The binder covers a patch of β-strands on a bacterial ParE-like toxin domain, together with the neighbouring loops and the ends of the flanking helices. It is a 91-residue minibinder whose second helix lies across this surface, while its first helix reaches the target's C-terminus. All structures and changes in binding here come from computation, not experiment.

Target sequence: MSLRPIASPLFLRKKKKQFPHFQEELDRQVKEIIKSPLSGEPKKGILKGVRVHKFKYKNQLYLLSYEPNFKSGHIYLYTFGTHEGFYEELERYVR

Starting binder: DEEDELSDEELARKLERLLRMFKRAIKRLRKHRGGDDEDEGFQEARWFKFLIKRLMERFGLKDPKKFRRLRREFKELEKELRELEEEEEEE

Modelled complex:
């Protein structure tokens, strides 16, 4: 079973502002998430259902928040970024 | 700030806001059909559809009779999106 990604408007706007090389890295990481959708760290509370995937790019740790939905067959991509401010942005977006 | 539940009034306001965004996304998609950013328009509409469904499922399970007007409005917008998706396939 292969989930199809649907990116949030926030994710798309932020991705477009990145250099092409990093955009390609994001695409690779999304493919990894699709292969193992339950591998990301599950979140609690208002973020229940959301998972966080971690990856390194050029010696910087990045986080990518997503929510798999096996019923619909999709993976919903919320946002990405470095750790500072990431959870605040994610929570604001979900509320 | 530990907030596991919202009041019914807060939930209604969030649902109305998301429904406005969903409606706006659909209206934008109709206006710019066939344009360079059409695929992004469909993704935006599908994203708000997802958020509304997520919110309704999380809180609507307590009383399925709550938010009947908002649930009906959502179904109408879902139908509009489905019609747009079908029109694109026919082209």
């Amino acid at each position: 079973m292969s989930l199809r990604p649907i990116a949030s408007p926030l994710f798309l706007r932020k991705k477009k502002k990145q250099f092409p090389h990093f955009q390609e890295e994001l695409d690779r990481q999304v493919k990894e998430i699709i292969k193992s959708p339950l591998s990301g760290e599950p979140k609690k509370g208002i973020l229940k259902g959301v998972r966080v995937h971690k990856f390194k790019y050029k010696n910087q740790l990045y986080l990518l928040s997503y929510e798999p939905n096996f019923k619909s067959g999709h993976i919903y991509l919320y946002t990405f970024g470095t750790h500072e401010g990431f959870y605040e942005e994610l929570e604001r977006y979900v509320r | 700030d530990e907030e596991d539940e919202l009041s019914d009034e807060e939930l209604a306001r969030k649902l109305e806001r998301l429904l406005r965004m969903f409606k706006r996304a659909i209206k934008r998609l109709r206006k710019h059909r066939g344009g360079d950013d059409e695929d992004e328009g469909f993704q935006e509409a599908r994203w708000f559809k997802f958020l509304i469904k997520r919110l309704m499922e999380r809180f609507g399970l307590k009383d399925p009779k709550k938010f009947r007007r908002l649930r009906r409005e959502f179904k109408e917008l879902e139908k509009e999106l489905r019609e747009l998706e079908e029109e694109e396939e026919e082209e």

Each trial mutates one binder residue and is compared with the reference, the best design so far, which is initially the starting binder.

## Trial 1: Asp63

Mutating aspartate 63 to arginine leaves the predicted stability of the complex about the same. Neither side chain keeps any contact with the target from this loop, which probably explains why reversing the charge matters so little. The reference stands.

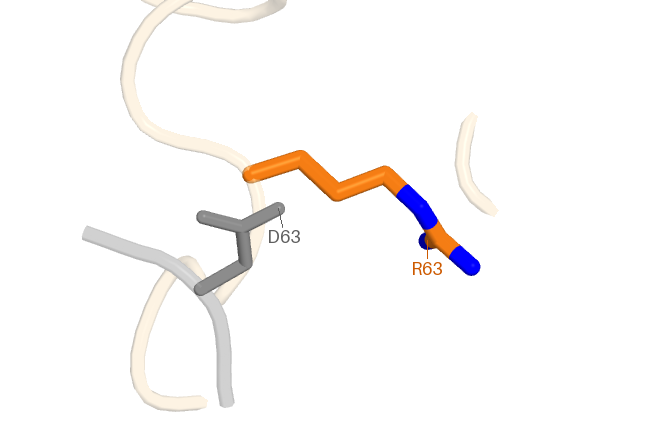
Aspartate 63 to arginine, with the old side chain gray, the new one orange and no target residue (blue in other close-ups) near enough to draw. In every panel, a dashed line is a polar contact in that particular model; the description keeps to bonds found in a majority of the models.

## Trial 2: Trp47

Changing tryptophan 47 to asparagine is predicted to destabilize the complex severely. From the second helix, the tryptophan lies against the target's Ile6 to Pro9, Tyr76 to Tyr78, and Tyr93, to which it also hydrogen bonds. A small polar amide presumably cannot cover so much nonpolar surface. The variant has no reliably modelled binding position and is dropped.

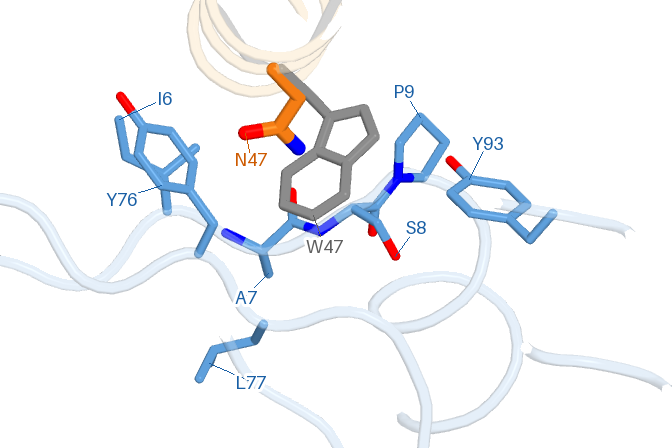
Tryptophan 47 to asparagine, laid onto the earlier pose beside the target's Ile6, Pro9, Tyr76 and Tyr93.

## Trial 3: Lys14

With lysine 14 mutated to isoleucine, the prediction is a less stable complex. The lysine, in the first helix, rests against the target's terminal Arg95 and hydrogen bonds to its backbone. Isoleucine still touches Arg95, but its side chain cannot donate that bond, a likely cause of the loss. Lysine stays.

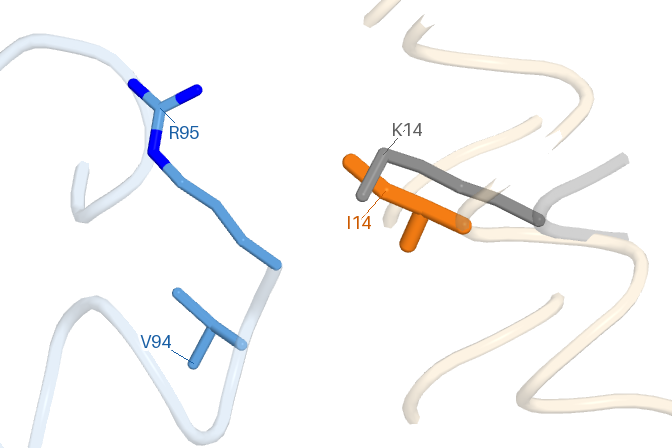
Lysine 14 to isoleucine, next to the target's Val94 and Arg95.

## Trial 4: Trp47

Replacing tryptophan 47 with phenylalanine is predicted to stabilize the complex. The smaller ring touches the same target residues, giving up only the hydrogen bond to Tyr93, and the binder's Leu51 now settles against that tyrosine. A snug nonpolar fit seems to be worth more here than the bond. This design becomes the reference.

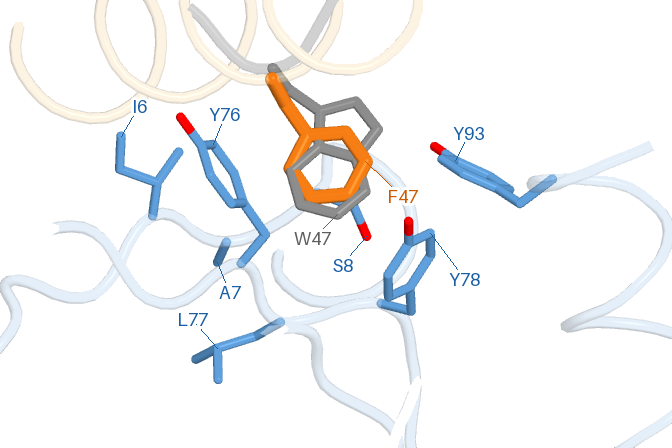
Tryptophan 47 to phenylalanine, among the target's Ile6, Tyr76, Tyr78 and Tyr93.

## Trial 5: Phe47

The mutation of phenylalanine 47 to lysine destabilizes the modelled complex. Of the ring's partners on the target, lysine keeps only Tyr93. The whole binder shifts, and its Lys14 lets go of the target's Arg95. A flexible, charged chain appears to be a poor substitute for a flat ring in this hollow, and Phe47 is retained.

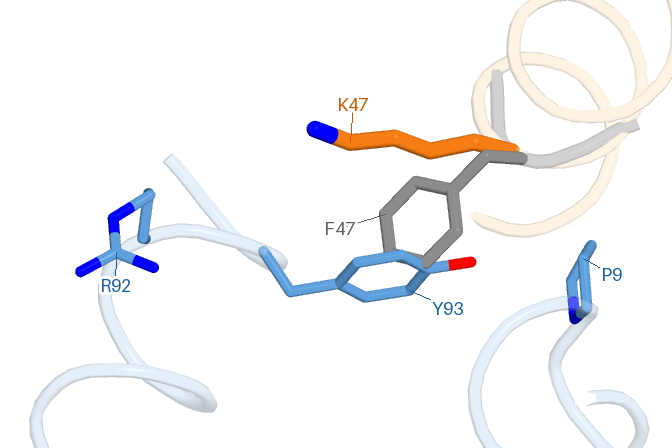
Phenylalanine 47 to lysine, with the old binder laid onto the new pose near the target's Pro9, Arg92 and Tyr93.

## Trial 6: Arg46

Mutating arginine 46 to isoleucine yields a complex predicted to be more stable. Both side chains lean on the target's Ile6, but isoleucine offers it a compact, wholly nonpolar partner. It also removes a positive charge near the target's Arg4, and either effect could help. The binder's Gln43 gains contact with Ile6, while its Phe47 loses touch with the target's Pro9. Ile46 joins Phe47 in the reference.

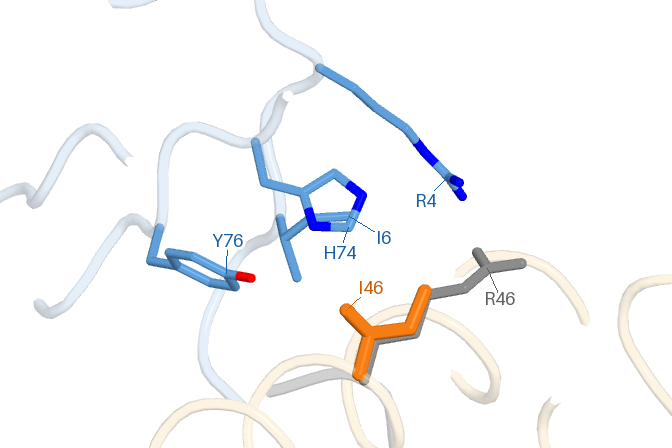
Arginine 46 to isoleucine, facing the target's Arg4, Ile6, His74 and Tyr76.

## Trial 7: Asp4

Changing aspartate 4 to glycine makes no appreciable difference to predicted stability. The aspartate, in the binder's N-terminal loop, has no lasting contact with the target, and the glycine only grazes the target's Ile46. The mutation is not kept.

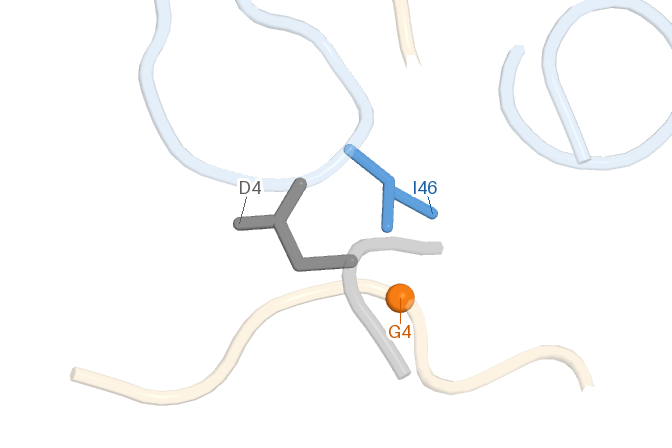
Aspartate 4 to glycine, with the old binder laid onto the new pose near the target's Ile46.

## Trial 8: Lys14

A change of lysine 14 to leucine is predicted to destabilize the complex sharply. In this reference, the lysine hydrogen bonds to the backbone of the target's Val94 and Arg95. Leucine trades those bonds for nonpolar contact with Tyr93 and Val94. Elsewhere, the binder's Phe47 parts from the target's Ala7 and Tyr93, and the binder's Arg54 loses its bond to the target's Tyr78. The lysine may help hold the wider interface in place, and it remains.

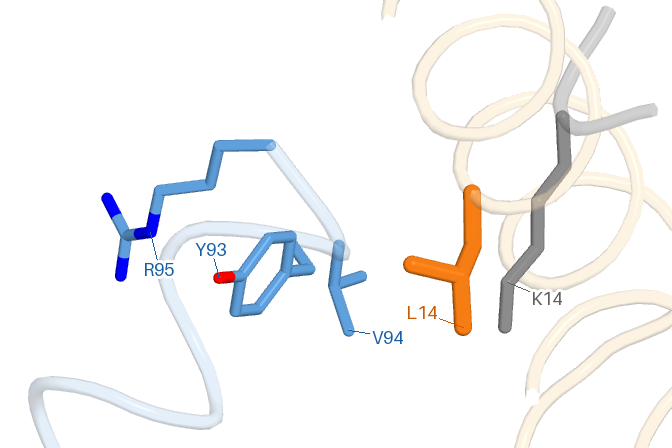
Lysine 14 to leucine, beside the target's Tyr93, Val94 and Arg95.

## Trial 9: Phe47

Mutating phenylalanine 47 to lysine, now with Ile46 beside it in the binder, greatly destabilizes the predicted complex. The ring had spanned the target's Ile6, Tyr76, Tyr78 and Tyr93, and without it no dependable bound arrangement emerges. As before, the likely trouble is a charge where the target offers mostly nonpolar surface. The reference is unchanged.

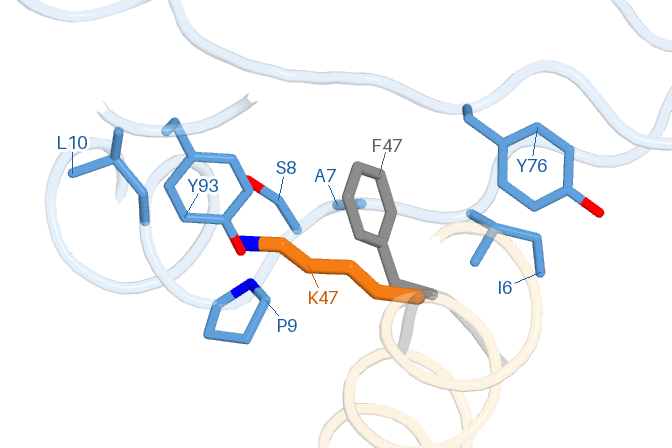
Phenylalanine 47 to lysine, laid onto the earlier pose among the target's Ile6, Pro9, Tyr76 and Tyr93.

## Trial 10: Glu3

With glutamate 3 changed to glutamine, the complex is predicted to be about as stable as before. Neither residue engages the target from the N-terminal loop, so the lost charge seems to have little to act on. Glutamate is kept.

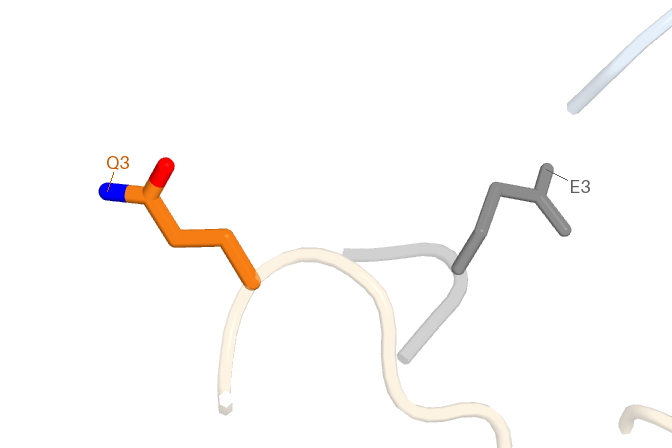
Glutamate 3 to glutamine, with the old binder laid onto the new pose and no target residue close enough to show.

## Trial 11: Glu44

Replacing glutamate 44 with valine is predicted to stabilize the complex. Both residues sit against the target's Pro9, whose ring has nothing to offer a carboxylate. Valine plausibly matches it better with a small nonpolar surface, and the binder's Phe47 regains its own contact with the proline. The reference now carries Val44, Ile46 and Phe47.

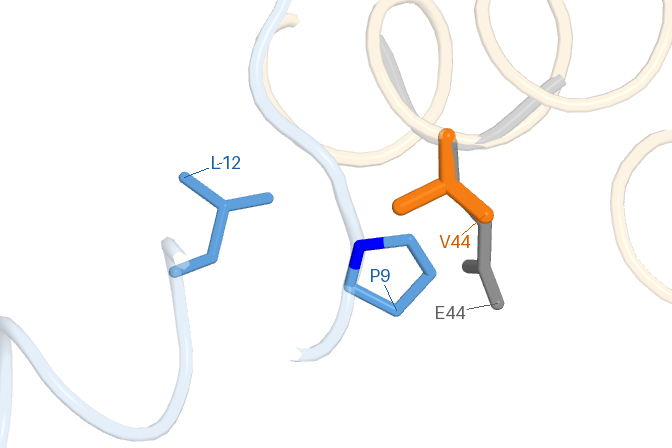
Glutamate 44 to valine, by the target's Pro9 and Leu12.

## Trial 12: Lys14

Changing lysine 14 to aspartate lowers the predicted stability of the complex. The short acidic side chain keeps neither the backbone hydrogen bond nor any steady contact with the target's Arg95. Although an acid might look like a natural partner for arginine, the backbone oxygens here seem to call for a long donor. The mutation is set aside.

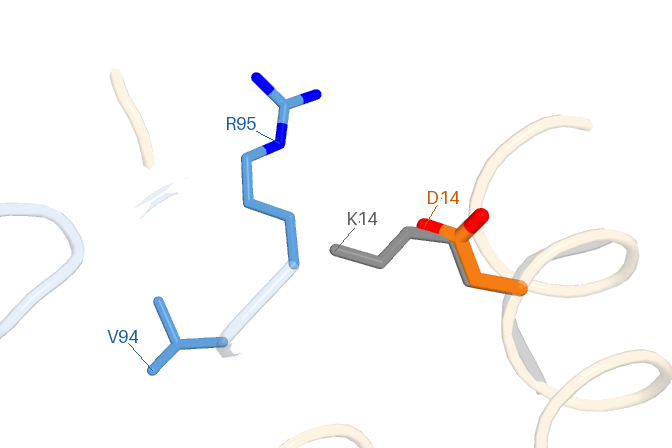
Lysine 14 to aspartate, near the target's Val94 and Arg95.

## Trial 13: Phe47

Returning phenylalanine 47 to tryptophan is predicted to destabilize the complex. The larger ring covers much the same target surface, gaining Leu77 and losing Ala7, and this time forms no hydrogen bond to Tyr93. The binder's Leu51 comes away from that tyrosine, mirroring trial 4, which suggests that the extra bulk keeps neighbouring residues from seating. Phenylalanine stays.

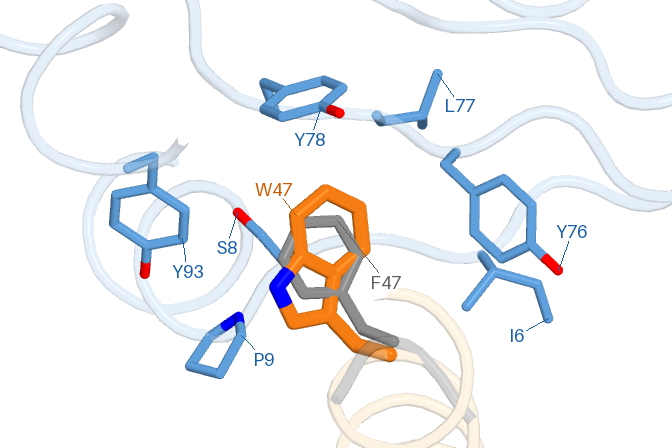
Phenylalanine 47 to tryptophan, among the target's Ile6, Pro9, Tyr76, Tyr78 and Tyr93.

## Trial 14: Val44

For valine 44 to leucine, the computed effect is destabilizing. Leucine touches the target's Pro9 just as valine does, and the only contact lost is a distant one, between the binder's Lys14 and the target's Arg95. The contacts give no clear explanation, though the space beside the proline may suit a shorter side chain. Val44 is retained.

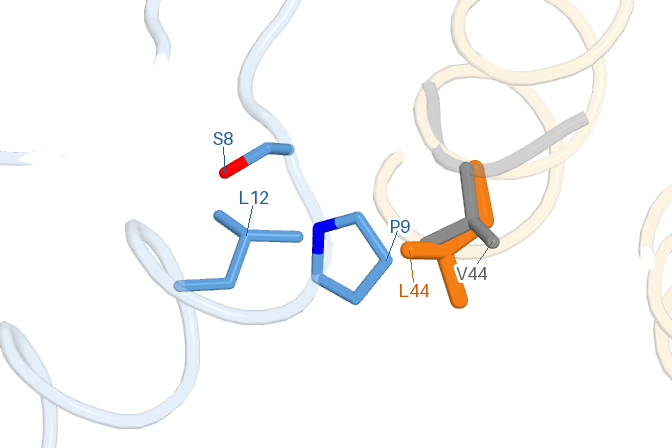
Valine 44 to leucine, beside the target's Ser8, Pro9 and Leu12.

## Trial 15: Lys14

Mutating lysine 14 to leucine in the current reference is again predicted to destabilize the complex strongly. Leucine stays against the target's Arg95 without the backbone hydrogen bond, and the binder's Arg54 slips off the target's Val94. Every replacement at position 14 forfeits that bond, though the contacts do not show why leucine costs more than isoleucine or aspartate. The lysine is kept.

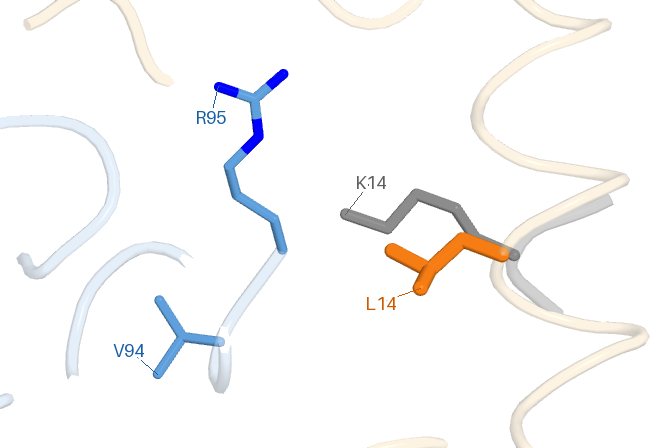
Lysine 14 to leucine, next to the target's Val94 and Arg95.

## Trial 16: Leu51

Changing leucine 51 to phenylalanine gives a complex predicted to be less stable. This second-helix leucine rests on the target's Tyr93, whereas the ring lies against Tyr78 and Val94 instead. The binder's Arg54 loses its own contact with Val94, so the bulkier residue may be crowding it. The reference holds.

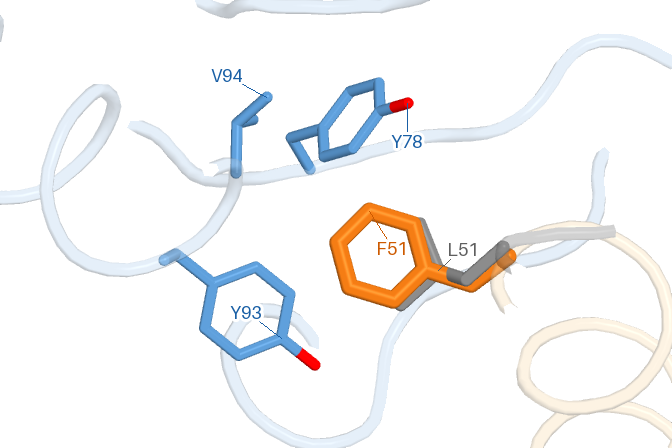
Leucine 51 to phenylalanine, near the target's Tyr78, Tyr93 and Val94.

## What this target wants from a binder

The best design comes from trial 11 and combines tryptophan 47 to phenylalanine, arginine 46 to isoleucine and glutamate 44 to valine. Its interface is modelled with confidence, and the complex is predicted to be far more stable than at the start.

Final binder: DEEDELSDEELARKLERLLRMFKRAIKRLRKHRGGDDEDEGFQVAIFFKFLIKRLMERFGLKDPKKFRRLRREFKELEKELRELEEEEEEE

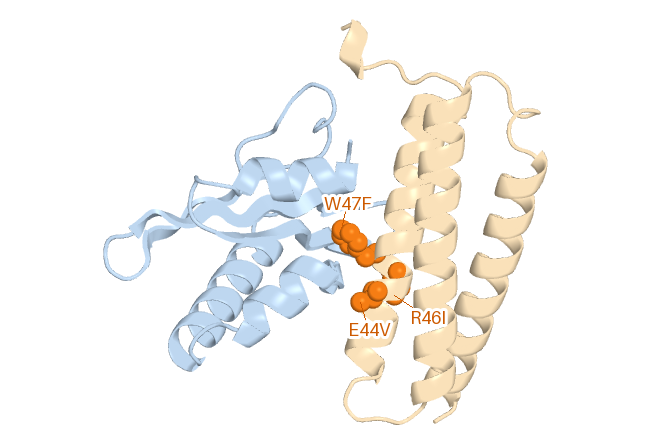
The final complex, with the target pale blue, the binder pale orange and the mutated side chains at 44, 46 and 47 as orange spheres.

The predictions favor a closely fitted nonpolar face on the binder's second helix. At its centre, position 47 does best with phenylalanine, set among the target's Ile6, Pro9, Tyr76, Tyr78 and Tyr93. Around it, the preferred residues are isoleucine at 46 against the target's Ile6, valine at 44 against Pro9, and leucine at 51 against Tyr93.

At the edge, position 14 favors lysine, a long donor that reaches the target's C-terminal backbone. The modelled rim also includes salt bridges from the binder's Asp39, Glu40 and Arg54 to the target's Arg4, Lys16 and Glu67, respectively, though no trial mutates these positions.

The predictions argue against asparagine or lysine at 47, the original charged residues at 44 and 46, and nonpolar or acidic replacements at 14. They also discourage extra bulk at 44, 47 and 51, while the changes tried at loop positions 3, 4 and 63 make little difference.